Fitting an antibody to the aromatic face of a cold-shock protein

How does an antibody grip a surface where aromatic rings lie exposed among charged and polar side chains? The rings offer nonpolar area to cover, but any polar group buried alongside them gives up its water and needs a new partner. That was the problem posed by our target, a cold-shock protein from a candidate division WOR-3 bacterium.

The target sequence was: MQRGQVKWYDEQRGFGFIRAEVGDRDVFVYSEDIVDKGERVLKPGEWVKFEITEAAQGPRAVNVQRELASVKD

The starting antibody Fv was: VH: QVQLVESGGGVVQPGRSLRLSCAASGFTFIDNLMHWVRQTTGKGLEWVAIINVAEGSSYYADSVKGRLTISRDNSKNTLYLQMNSLRVEDTALYYCAREPKRGGRTLLGMDIWGQGTMVTVSS VL: DIQMTQSPSTLSASVGDRVTITCRASQSVRNLLAWYQQKPGKAPNLLIYKASTLHSGVPSRFSGSGSGTEFTLTISSLQPDDFATYYCQQNLMPQTFGQGTRVEIK

A model of the two together, with the target as the first chain:
């Protein structure tokens, strides 16, 4: 899994994009690929963990999870 | 009256820069996603970019990514398009348009457009 | 990018005619499709969003249908004000327009 910051998320379109921390690239996310139990909604600025699948239309994030507060804080 | 007014177009040489502005009035600017759309002479419409209500949340057409930058100043009710490294194929009439957002939902359509500002890139 | 193809490119019609314009997407856009009307020298006007929802103030003779990859705009009885160019647009990301359909007076 890698880490990134949500740049955009559109609730009704059910998609958005994440700026991956490594490589500074935009990775597309669908609501169906958000595995959190809450609303399948991301907010700009949130940090998430995910895996990248390379699709014909470009990189896609899967298994997207909100990053919880670290217990090491 | 609900209104969008673009400005900043002109004639420039390839490789130069321009900054377009879109002044909004008659509605609550921060409740709206904002778009730039361009129309080439003798051709149809091409979507350029969108910016969410929050600054820094934007997405671009592949043809302009890295050269054009959408931004907004919510305190001035103004949308911008910074255009760098301009090419002849960027020649177009540039519109700004709004997409209303209410209670976390967007219209999924651009309901108000400006009249456009012309950008001509030629030697 | 998802390509949007409209047909026909140009359509000649008379007042009172039923007009149908088709828009095809190269892959599914679900119901994320809008229709716009544009007259010469003017900005586009939103007619329909979410494939079939009529925008406020748009006459009821306009209707939209379809989902996935195939969509239609219908004008049930063409009026003089309806001679214009019509564009479909998918609004996933990145967004794309069809090439337009010009409706001309016969």
């Amino acid at each position: 899994m890698q880490r990134g910051q949500v740049k955009w998320y559109d609730e009704q379109r059910g998609f958005g994009f994440i700026r991956a921390e490594v490589g500074d690239r935009d990775v597309f996310v669908y609501s169906e690929d958000i595995v959190d139990k809450g609303e399948r909604v991301l907010k700009p600025g949130e940090w998430v963990k995910f895996e990248i699948t390379e699709a014909a239309q470009g990189p896609r994030a899967v298994n997207v999870q909100r990053e919880l507060a670290s217990v090491k804080d | 009256q609900v209104q969008l007014v673009e400005s900043g177009g002109g004639v420039v040489q390839p490789g130069r820069s321009l900054r377009l502005s879109c002044a909004a009035s008659g509605f609550t600017f921060i409740d709206n996603l904002m778009h730039w759309v361009r129309q080439t002479t003798g051709k149809g419409l091409e979507w350029v970019a969108i910016i969410n209500v929050a600054e820094g949340s934007s997405y671009y057409a592949d043809s302009v990514k890295g050269r054009l930058t959408i931004s907004r100043d919510n305190s001035k009710n103004t949308l911008y398009l910074q255009m760098n490294s301009l090419r002849v194929e960027d020649t177009a009439l540039y519109y700004c348009a709004r997409e209303p957002k209410r209670g976390g939902r967007t219209l999924l359509g651009m309901d108000i457009w400006g009249q456009g500002t012309m950008v001509t890139v030629s030697s | 990018d998802i390509q949007m193809t409209q047909s026909p490119s140009t359509l000649s019609a008379s007042v009172g005619d039923r007009v149908t314009i088709t828009c095809r997407a190269s892959q599914s856009v679900r119901n994320l499709l809008a229709w716009y009307q544009q007259k010469p020298g003017k900005a586009p006007n939103l007619l329909i969003y979410k494939a079939s929802t009529l925008h406020s103030g748009v006459p009821s003779r306009f209707s939209g249908s379809g989902s996935g990859t195939e969509f239609t705009l219908t004008i049930s009885s063409l009026q003089p004000d309806d001679f214009a160019t019509y564009y479909c647009q998918q609004n996933l990301m990145p967004q794309t327009f069809g090439q337009g359909t010009r409706v001309e007076i016969k």

Numbering runs sequentially along each chain. The target's strands presented Trp8, Phe15, Phe17, Phe28 and Tyr30, together with Lys7 and Asp26, while its loops supplied Glu11, Gln12, Arg13 and Gln57. Nothing was measured, and every structure and outcome here came from a prediction model. In each round, a script made one substitution in the best design so far.

Round 1. Introduced into CDR-H2, heavy-chain E55T improved the predicted affinity. Glutamate had made no lasting contact, whereas threonine lay against target Lys7 and hydrogen-bonded to it through its own backbone. Elsewhere, heavy-chain Tyr59 reached target Phe15, and heavy-chain Arg105 formed a salt bridge with target Glu11. A compact neutral residue apparently suited this spot, and we kept it.

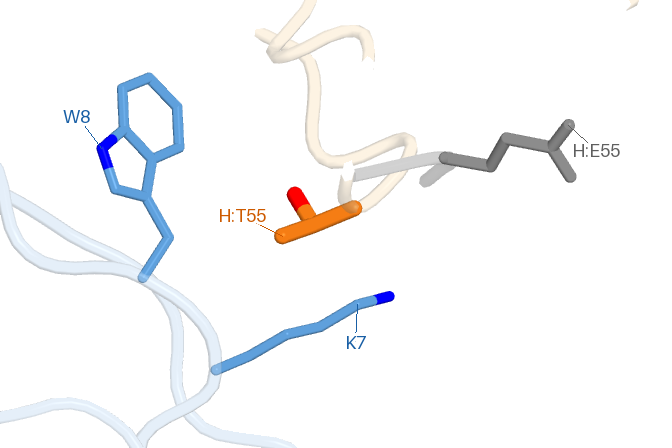
Heavy-chain E55T near Lys7 and Trp8, with the old binder overlaid on the new pose; the old side chain is gray, the new one orange and target residues blue. These views use one predicted model apiece and draw its polar contacts as dashes; the text follows the consensus of the predictions, so the two can differ.

Round 2. Carrying heavy-chain Y59F, the binder was predicted to attach more firmly. This CDR-H2 tyrosine had touched target Phe15, Phe28 and Gln57 and hydrogen-bonded to Tyr30. Phenylalanine gave up that bond, kept the packing and added Phe17, suggesting that a plain ring sat better among these aromatics. Heavy-chain Ser57 and Thr106 also gained hydrogen bonds to target Asp26 and Asp10, respectively. This substitution was carried forward too.

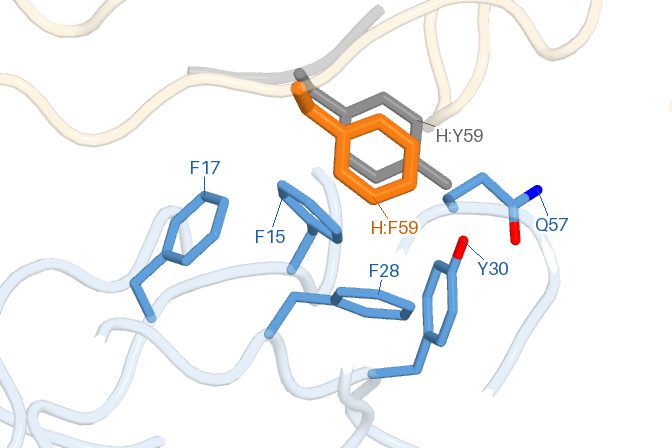
Heavy-chain Y59F with target Phe15, Phe17, Phe28, Tyr30 and Gln57.

Round 3. Heavy-chain F59W yielded a much looser binder in the model. Tryptophan retained all of phenylalanine's partners, added target Tyr30 and hydrogen-bonded to Gln57. But the recently gained bonds to target Asp26 and Asp10 disappeared, as did the packing of heavy-chain Asp62 on target Gln57. The larger ring may have made its own contacts at its neighbours' expense.

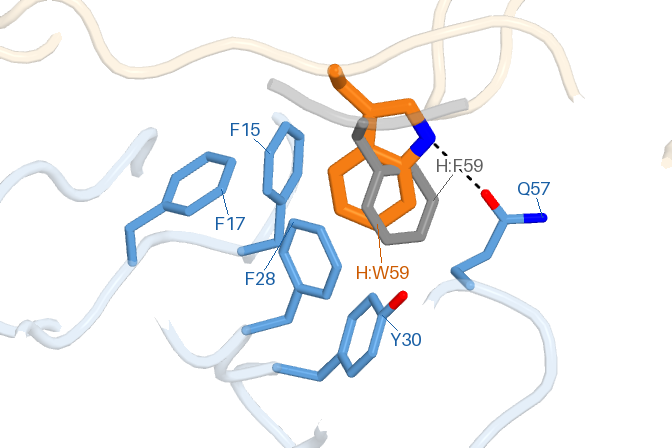
Heavy-chain F59W with target Phe15, Phe17, Phe28, Tyr30 and Gln57.

Round 4. With heavy-chain F59S, the antibody was expected to bind far less strongly. No reliable pose emerged, so we could not assign serine any contacts. Presumably a small polar side chain could not replace a ring that had spanned three target phenylalanines.

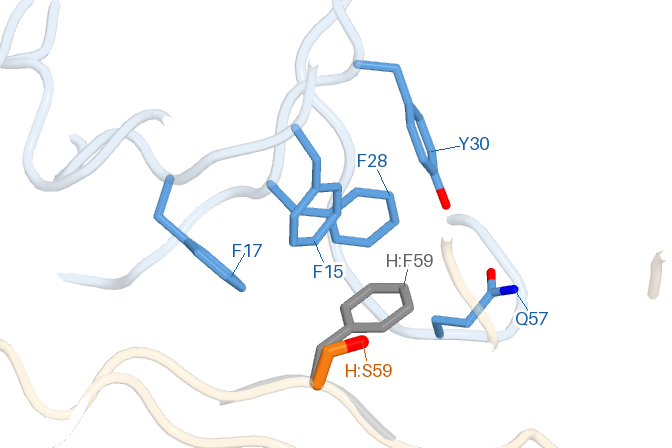
Heavy-chain F59S, overlaid on the earlier design's pose, with target Phe15, Phe17, Phe28, Tyr30 and Gln57.

Round 5. Introduced into CDR-L1, light-chain R30F severely compromised the computed affinity. Arginine had hydrogen-bonded to the backbone of target Gln12 and Arg13, which a phenyl ring cannot do. The complex adopted a different pose, with the new ring on target Phe17 and Asp26. The lost bonds had probably helped orient the antibody.

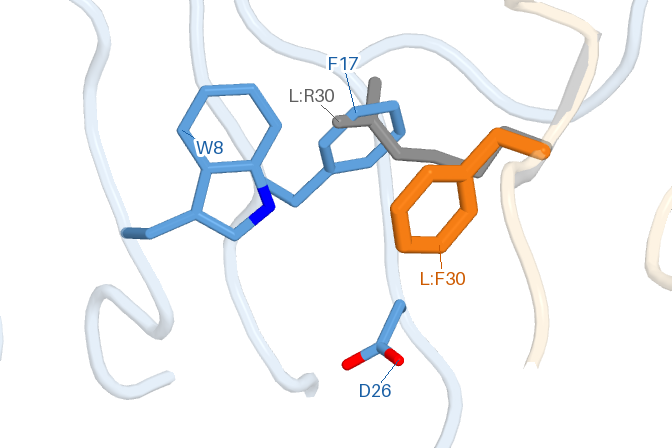
Light-chain R30F with target Trp8, Phe17 and Asp26, the old binder overlaid on the new pose.

Round 6. Carrying heavy-chain F59G, the binder was predicted to hold on much less firmly. The aromatic packing was gone, and in a different pose glycine merely grazed target Gln12. Taken together, the variants here suggested a need for a ring, with phenylalanine the closest fit.

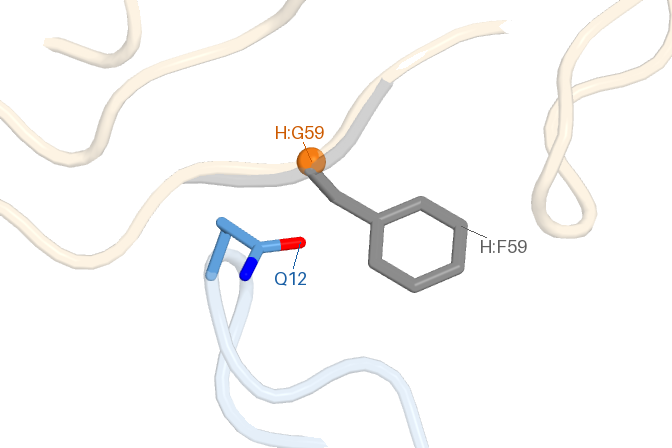
Heavy-chain F59G near target Gln12, the old binder overlaid on the new pose.

Round 7. Heavy-chain S57N, in CDR-H2, yielded a tighter predicted binder. Like serine, asparagine rested on target Trp8 and Phe17 and hydrogen-bonded to Asp26. Meanwhile heavy-chain Phe59 lost target Phe17, and heavy-chain Asp62 stopped packing on target Gln57. The contacts did not explain the gain, although a flat amide may lie well against rings. This became the best design so far.

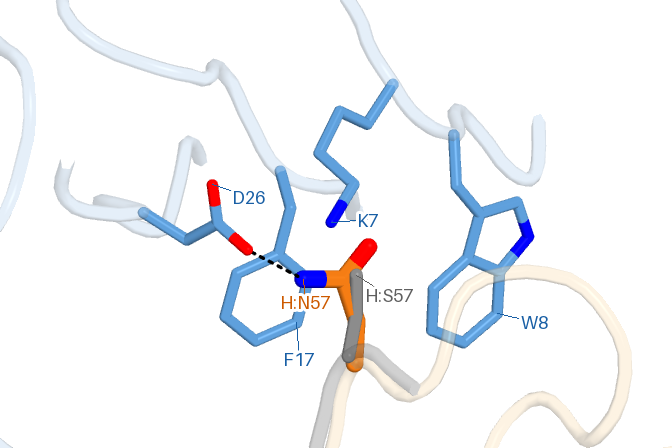
Heavy-chain S57N with target Lys7, Trp8, Phe17 and Asp26.

Round 8. Edited by heavy-chain N57T, the antibody was expected to bind less strongly. Threonine touched target Lys7 and Phe17 but lost both Trp8 and the bond to Asp26, perhaps because its branched shape misplaced the hydroxyl. The two packing contacts lost in the previous round returned, without making up the difference.

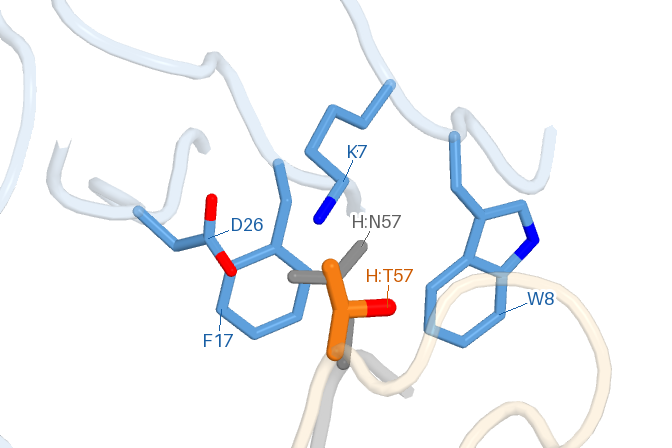
Heavy-chain N57T with target Lys7, Trp8, Phe17 and Asp26.

Round 9. With heavy-chain T55D introduced, the modelled affinity fell sharply. Threonine's packing and backbone bond to target Lys7 gave way to glancing contact with Lys7 and Trp8. Like the original glutamate, aspartate formed no salt bridge with the lysine, so close neutral packing seemed more useful here than opposite charge.

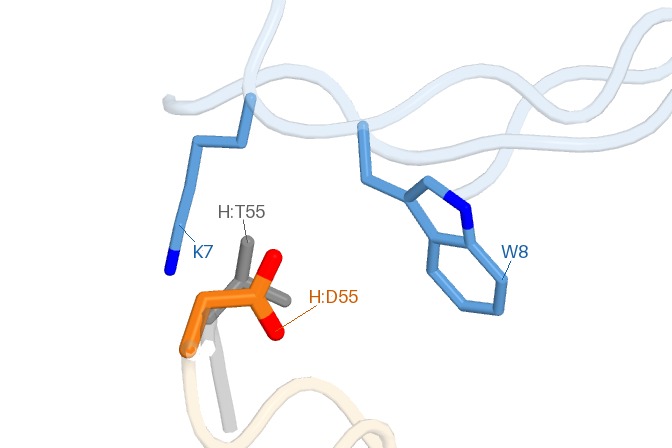
Heavy-chain T55D with target Lys7 and Trp8.

Round 10. Carrying heavy-chain N57R, the binder was predicted to attach far less firmly. Arginine might have paired with target Asp26, but the pose changed and it lay against Glu11 and Gln12 instead. It was probably too long for the space asparagine had occupied beside target Trp8 and Phe17.

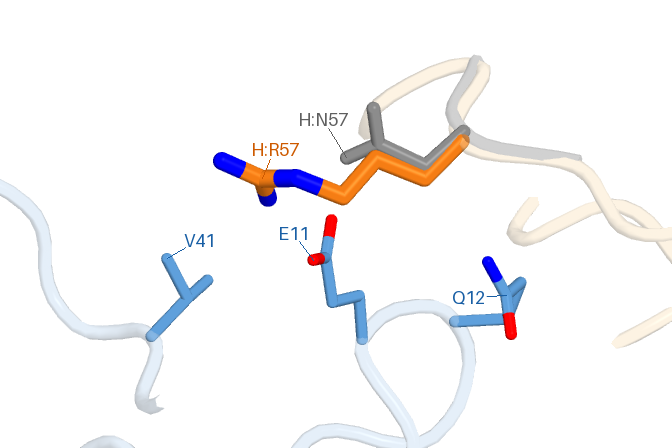
Heavy-chain N57R with target Glu11, Gln12 and Val41, the old binder overlaid on the new pose.

Round 11. Heavy-chain N52K, also in CDR-H2, yielded a far looser binder by prediction. Asparagine had rested against target Trp8, while the lysine variant could not be placed with confidence. A long, charged side chain may have crowded that ring, though without a pose this remained a guess.

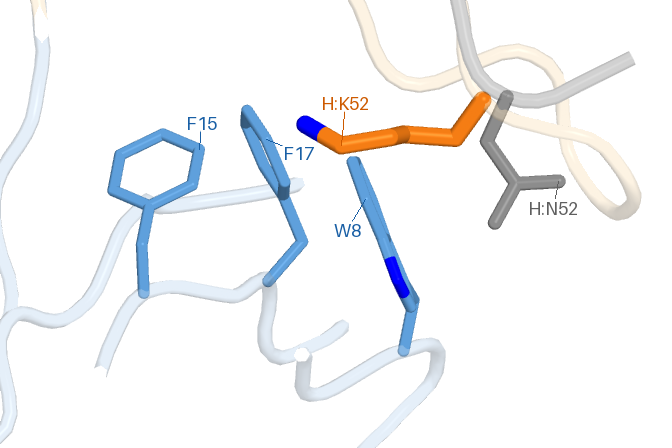
Heavy-chain N52K, overlaid on the earlier design's pose, with target Trp8, Phe15 and Phe17.

Round 12. If given heavy-chain L108R, the antibody was expected to bind much less strongly. This CDR-H3 leucine had nestled against target Gln12 and Arg13, and its replacement left no dependable pose. Putting a positive charge beside the target's own arginine was a plausible cause.

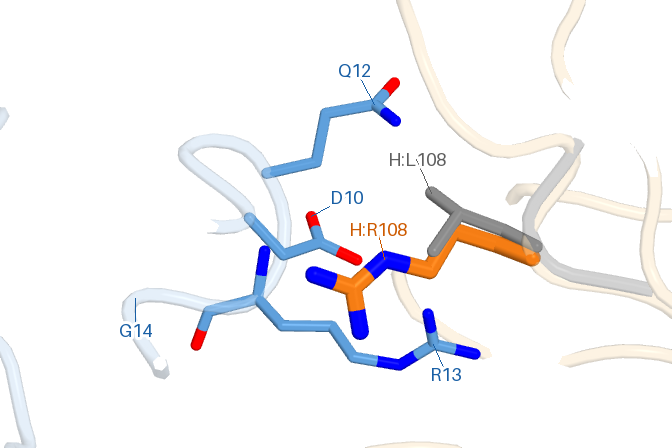
Heavy-chain L108R, overlaid on the earlier design's pose, with target Asp10, Gln12, Arg13 and Gly14.

Round 13. Introduced into CDR-H3, heavy-chain G104N left the predicted affinity about the same. Glycine had only brushed target Tyr9, Asp10 and Glu11, and asparagine reached Pro44. This apparently peripheral position accepted a side chain without clear benefit, so glycine stayed.

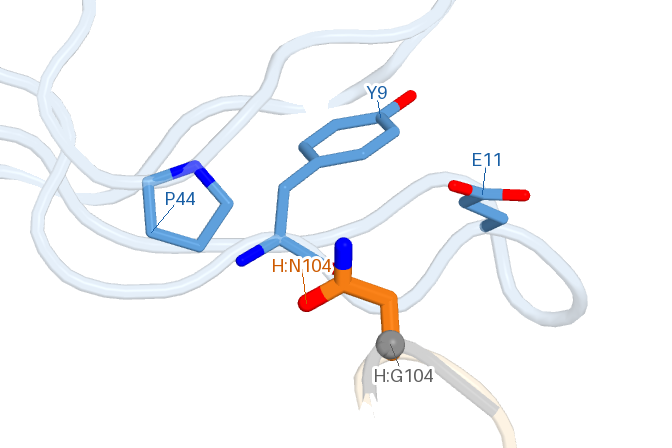
Heavy-chain G104N with target Tyr9, Glu11 and Pro44.

Round 14. Carrying light-chain R30I, the binder attached much less firmly in the model. The bonds to the backbone of target Gln12 and Arg13 vanished, and isoleucine met Phe17 in a different pose. Both hydrophobic replacements had now behaved alike, pointing to a need for hydrogen-bond donors here.

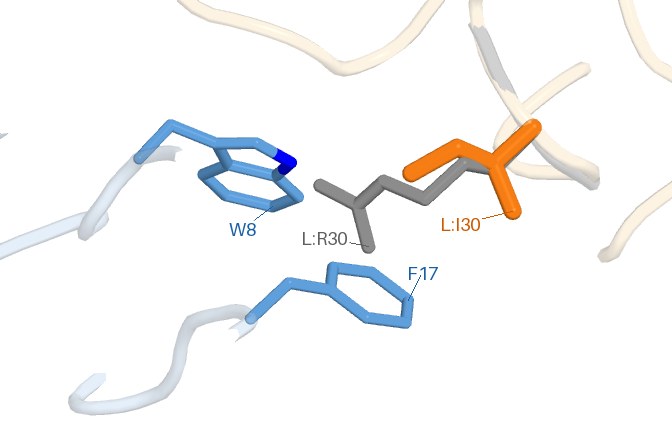
Light-chain R30I with target Trp8 and Phe17, the old binder overlaid on the new pose.

Round 15. Heavy-chain N57G yielded a much looser predicted binder. Glycine only skimmed target Lys7 and Trp8, giving up Phe17 and Asp26, and light-chain Met93 lost its backbone bond to target Tyr30. New contacts from heavy-chain Ile50 to target Trp8 and heavy-chain Thr55 to the target Lys7 backbone did not compensate. Position 57 seemed to need a small side chain that could both pack and hydrogen-bond.

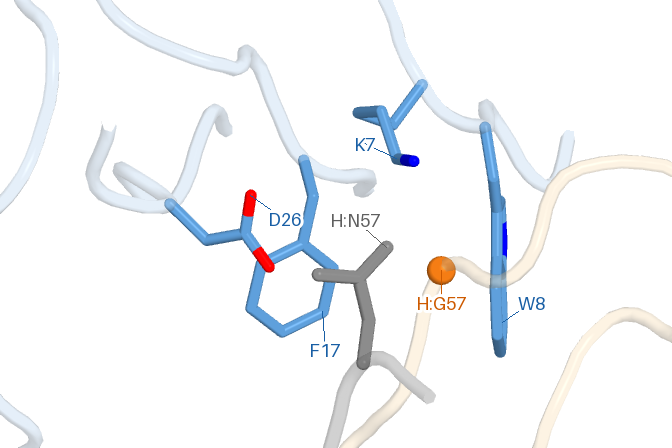
Heavy-chain N57G with target Lys7, Trp8, Phe17 and Asp26.

Round 16. Edited by light-chain L32P, the antibody was expected to bind far less strongly. Leucine had lain against target Arg13, but proline kept no stable contact. The pose shifted, light-chain Arg30 lost both bonds to the target backbone, and heavy-chain Arg105 stopped packing on target Gln12. Proline's constrained backbone may have distorted CDR-L1.

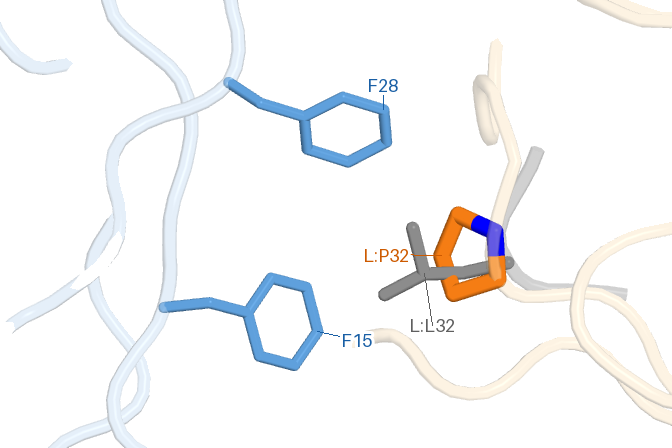
Light-chain L32P with target Phe15 and Phe28, the old binder overlaid on the new pose.

Round 17. Introduced into CDR-L3, light-chain P94R greatly compromised the computed affinity. Proline had scarcely met target Tyr30 and Gln57, whereas arginine hydrogen-bonded to the Gln57 backbone. However, heavy-chain Thr55 lost its bond to target Lys7, Phe59 its packing on target Phe15, and Asp62 a bond to target Gln57. Proline may have mattered more for loop shape than for contact.

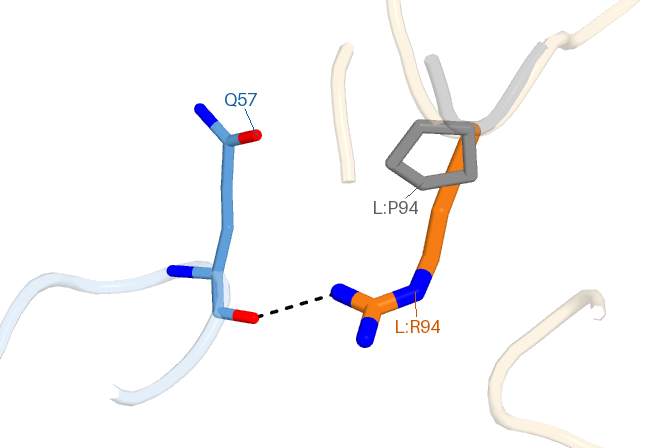
Light-chain P94R near target Gln57, the old binder overlaid on the new pose.

The best design overall came from round 7 and combined heavy-chain E55T, Y59F and S57N. Its interface was modelled with confidence, and it was predicted to bind far better than the starting antibody.

Its sequence was: VH: QVQLVESGGGVVQPGRSLRLSCAASGFTFIDNLMHWVRQTTGKGLEWVAIINVATGNSFYADSVKGRLTISRDNSKNTLYLQMNSLRVEDTALYYCAREPKRGGRTLLGMDIWGQGTMVTVSS VL: DIQMTQSPSTLSASVGDRVTITCRASQSVRNLLAWYQQKPGKAPNLLIYKASTLHSGVPSRFSGSGSGTEFTLTISSLQPDDFATYYCQQNLMPQTFGQGTRVEIK

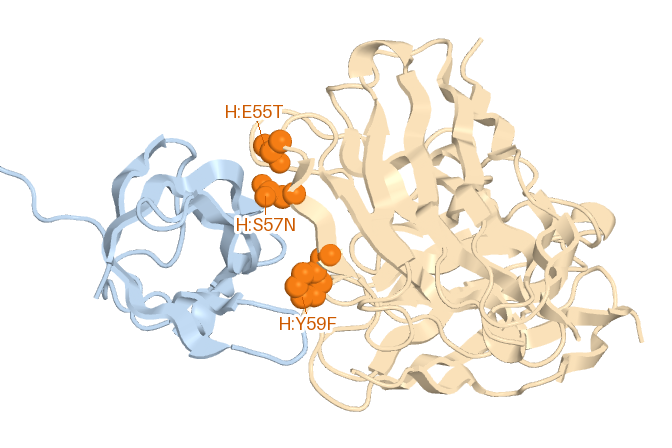
The whole final complex, with the target pale blue, the binder pale orange and side chains that differ from the start as orange spheres.

So what did this target want? On its aromatic face, the predictions favored closely sized, uncharged heavy-chain residues: phenylalanine at 59 against target Phe15 and Phe28, asparagine at 57 linking target Trp8 and Phe17 with Asp26, threonine at 55 against target Lys7, and asparagine at 52 on target Trp8.

At the target's Gln12 and Arg13 loop, they favored hydrogen-bond donors from light-chain Arg30, with nonpolar packing from light-chain Leu32 and heavy-chain Leu108. Heavy-chain Glu99 and Arg105 added salt bridges to target Arg13 and Glu11, respectively, though neither position was varied.

The predictions argued against enlarging or removing the ring at heavy-chain 59, placing acids at 55, placing long cations at 52, 57 or 108, or stripping the side chain from 57. In the light chain, they disfavored hydrophobic residues at 30, proline at 32 and arginine at 94. Throughout, a new contact was worth little if it cost the contacts around it.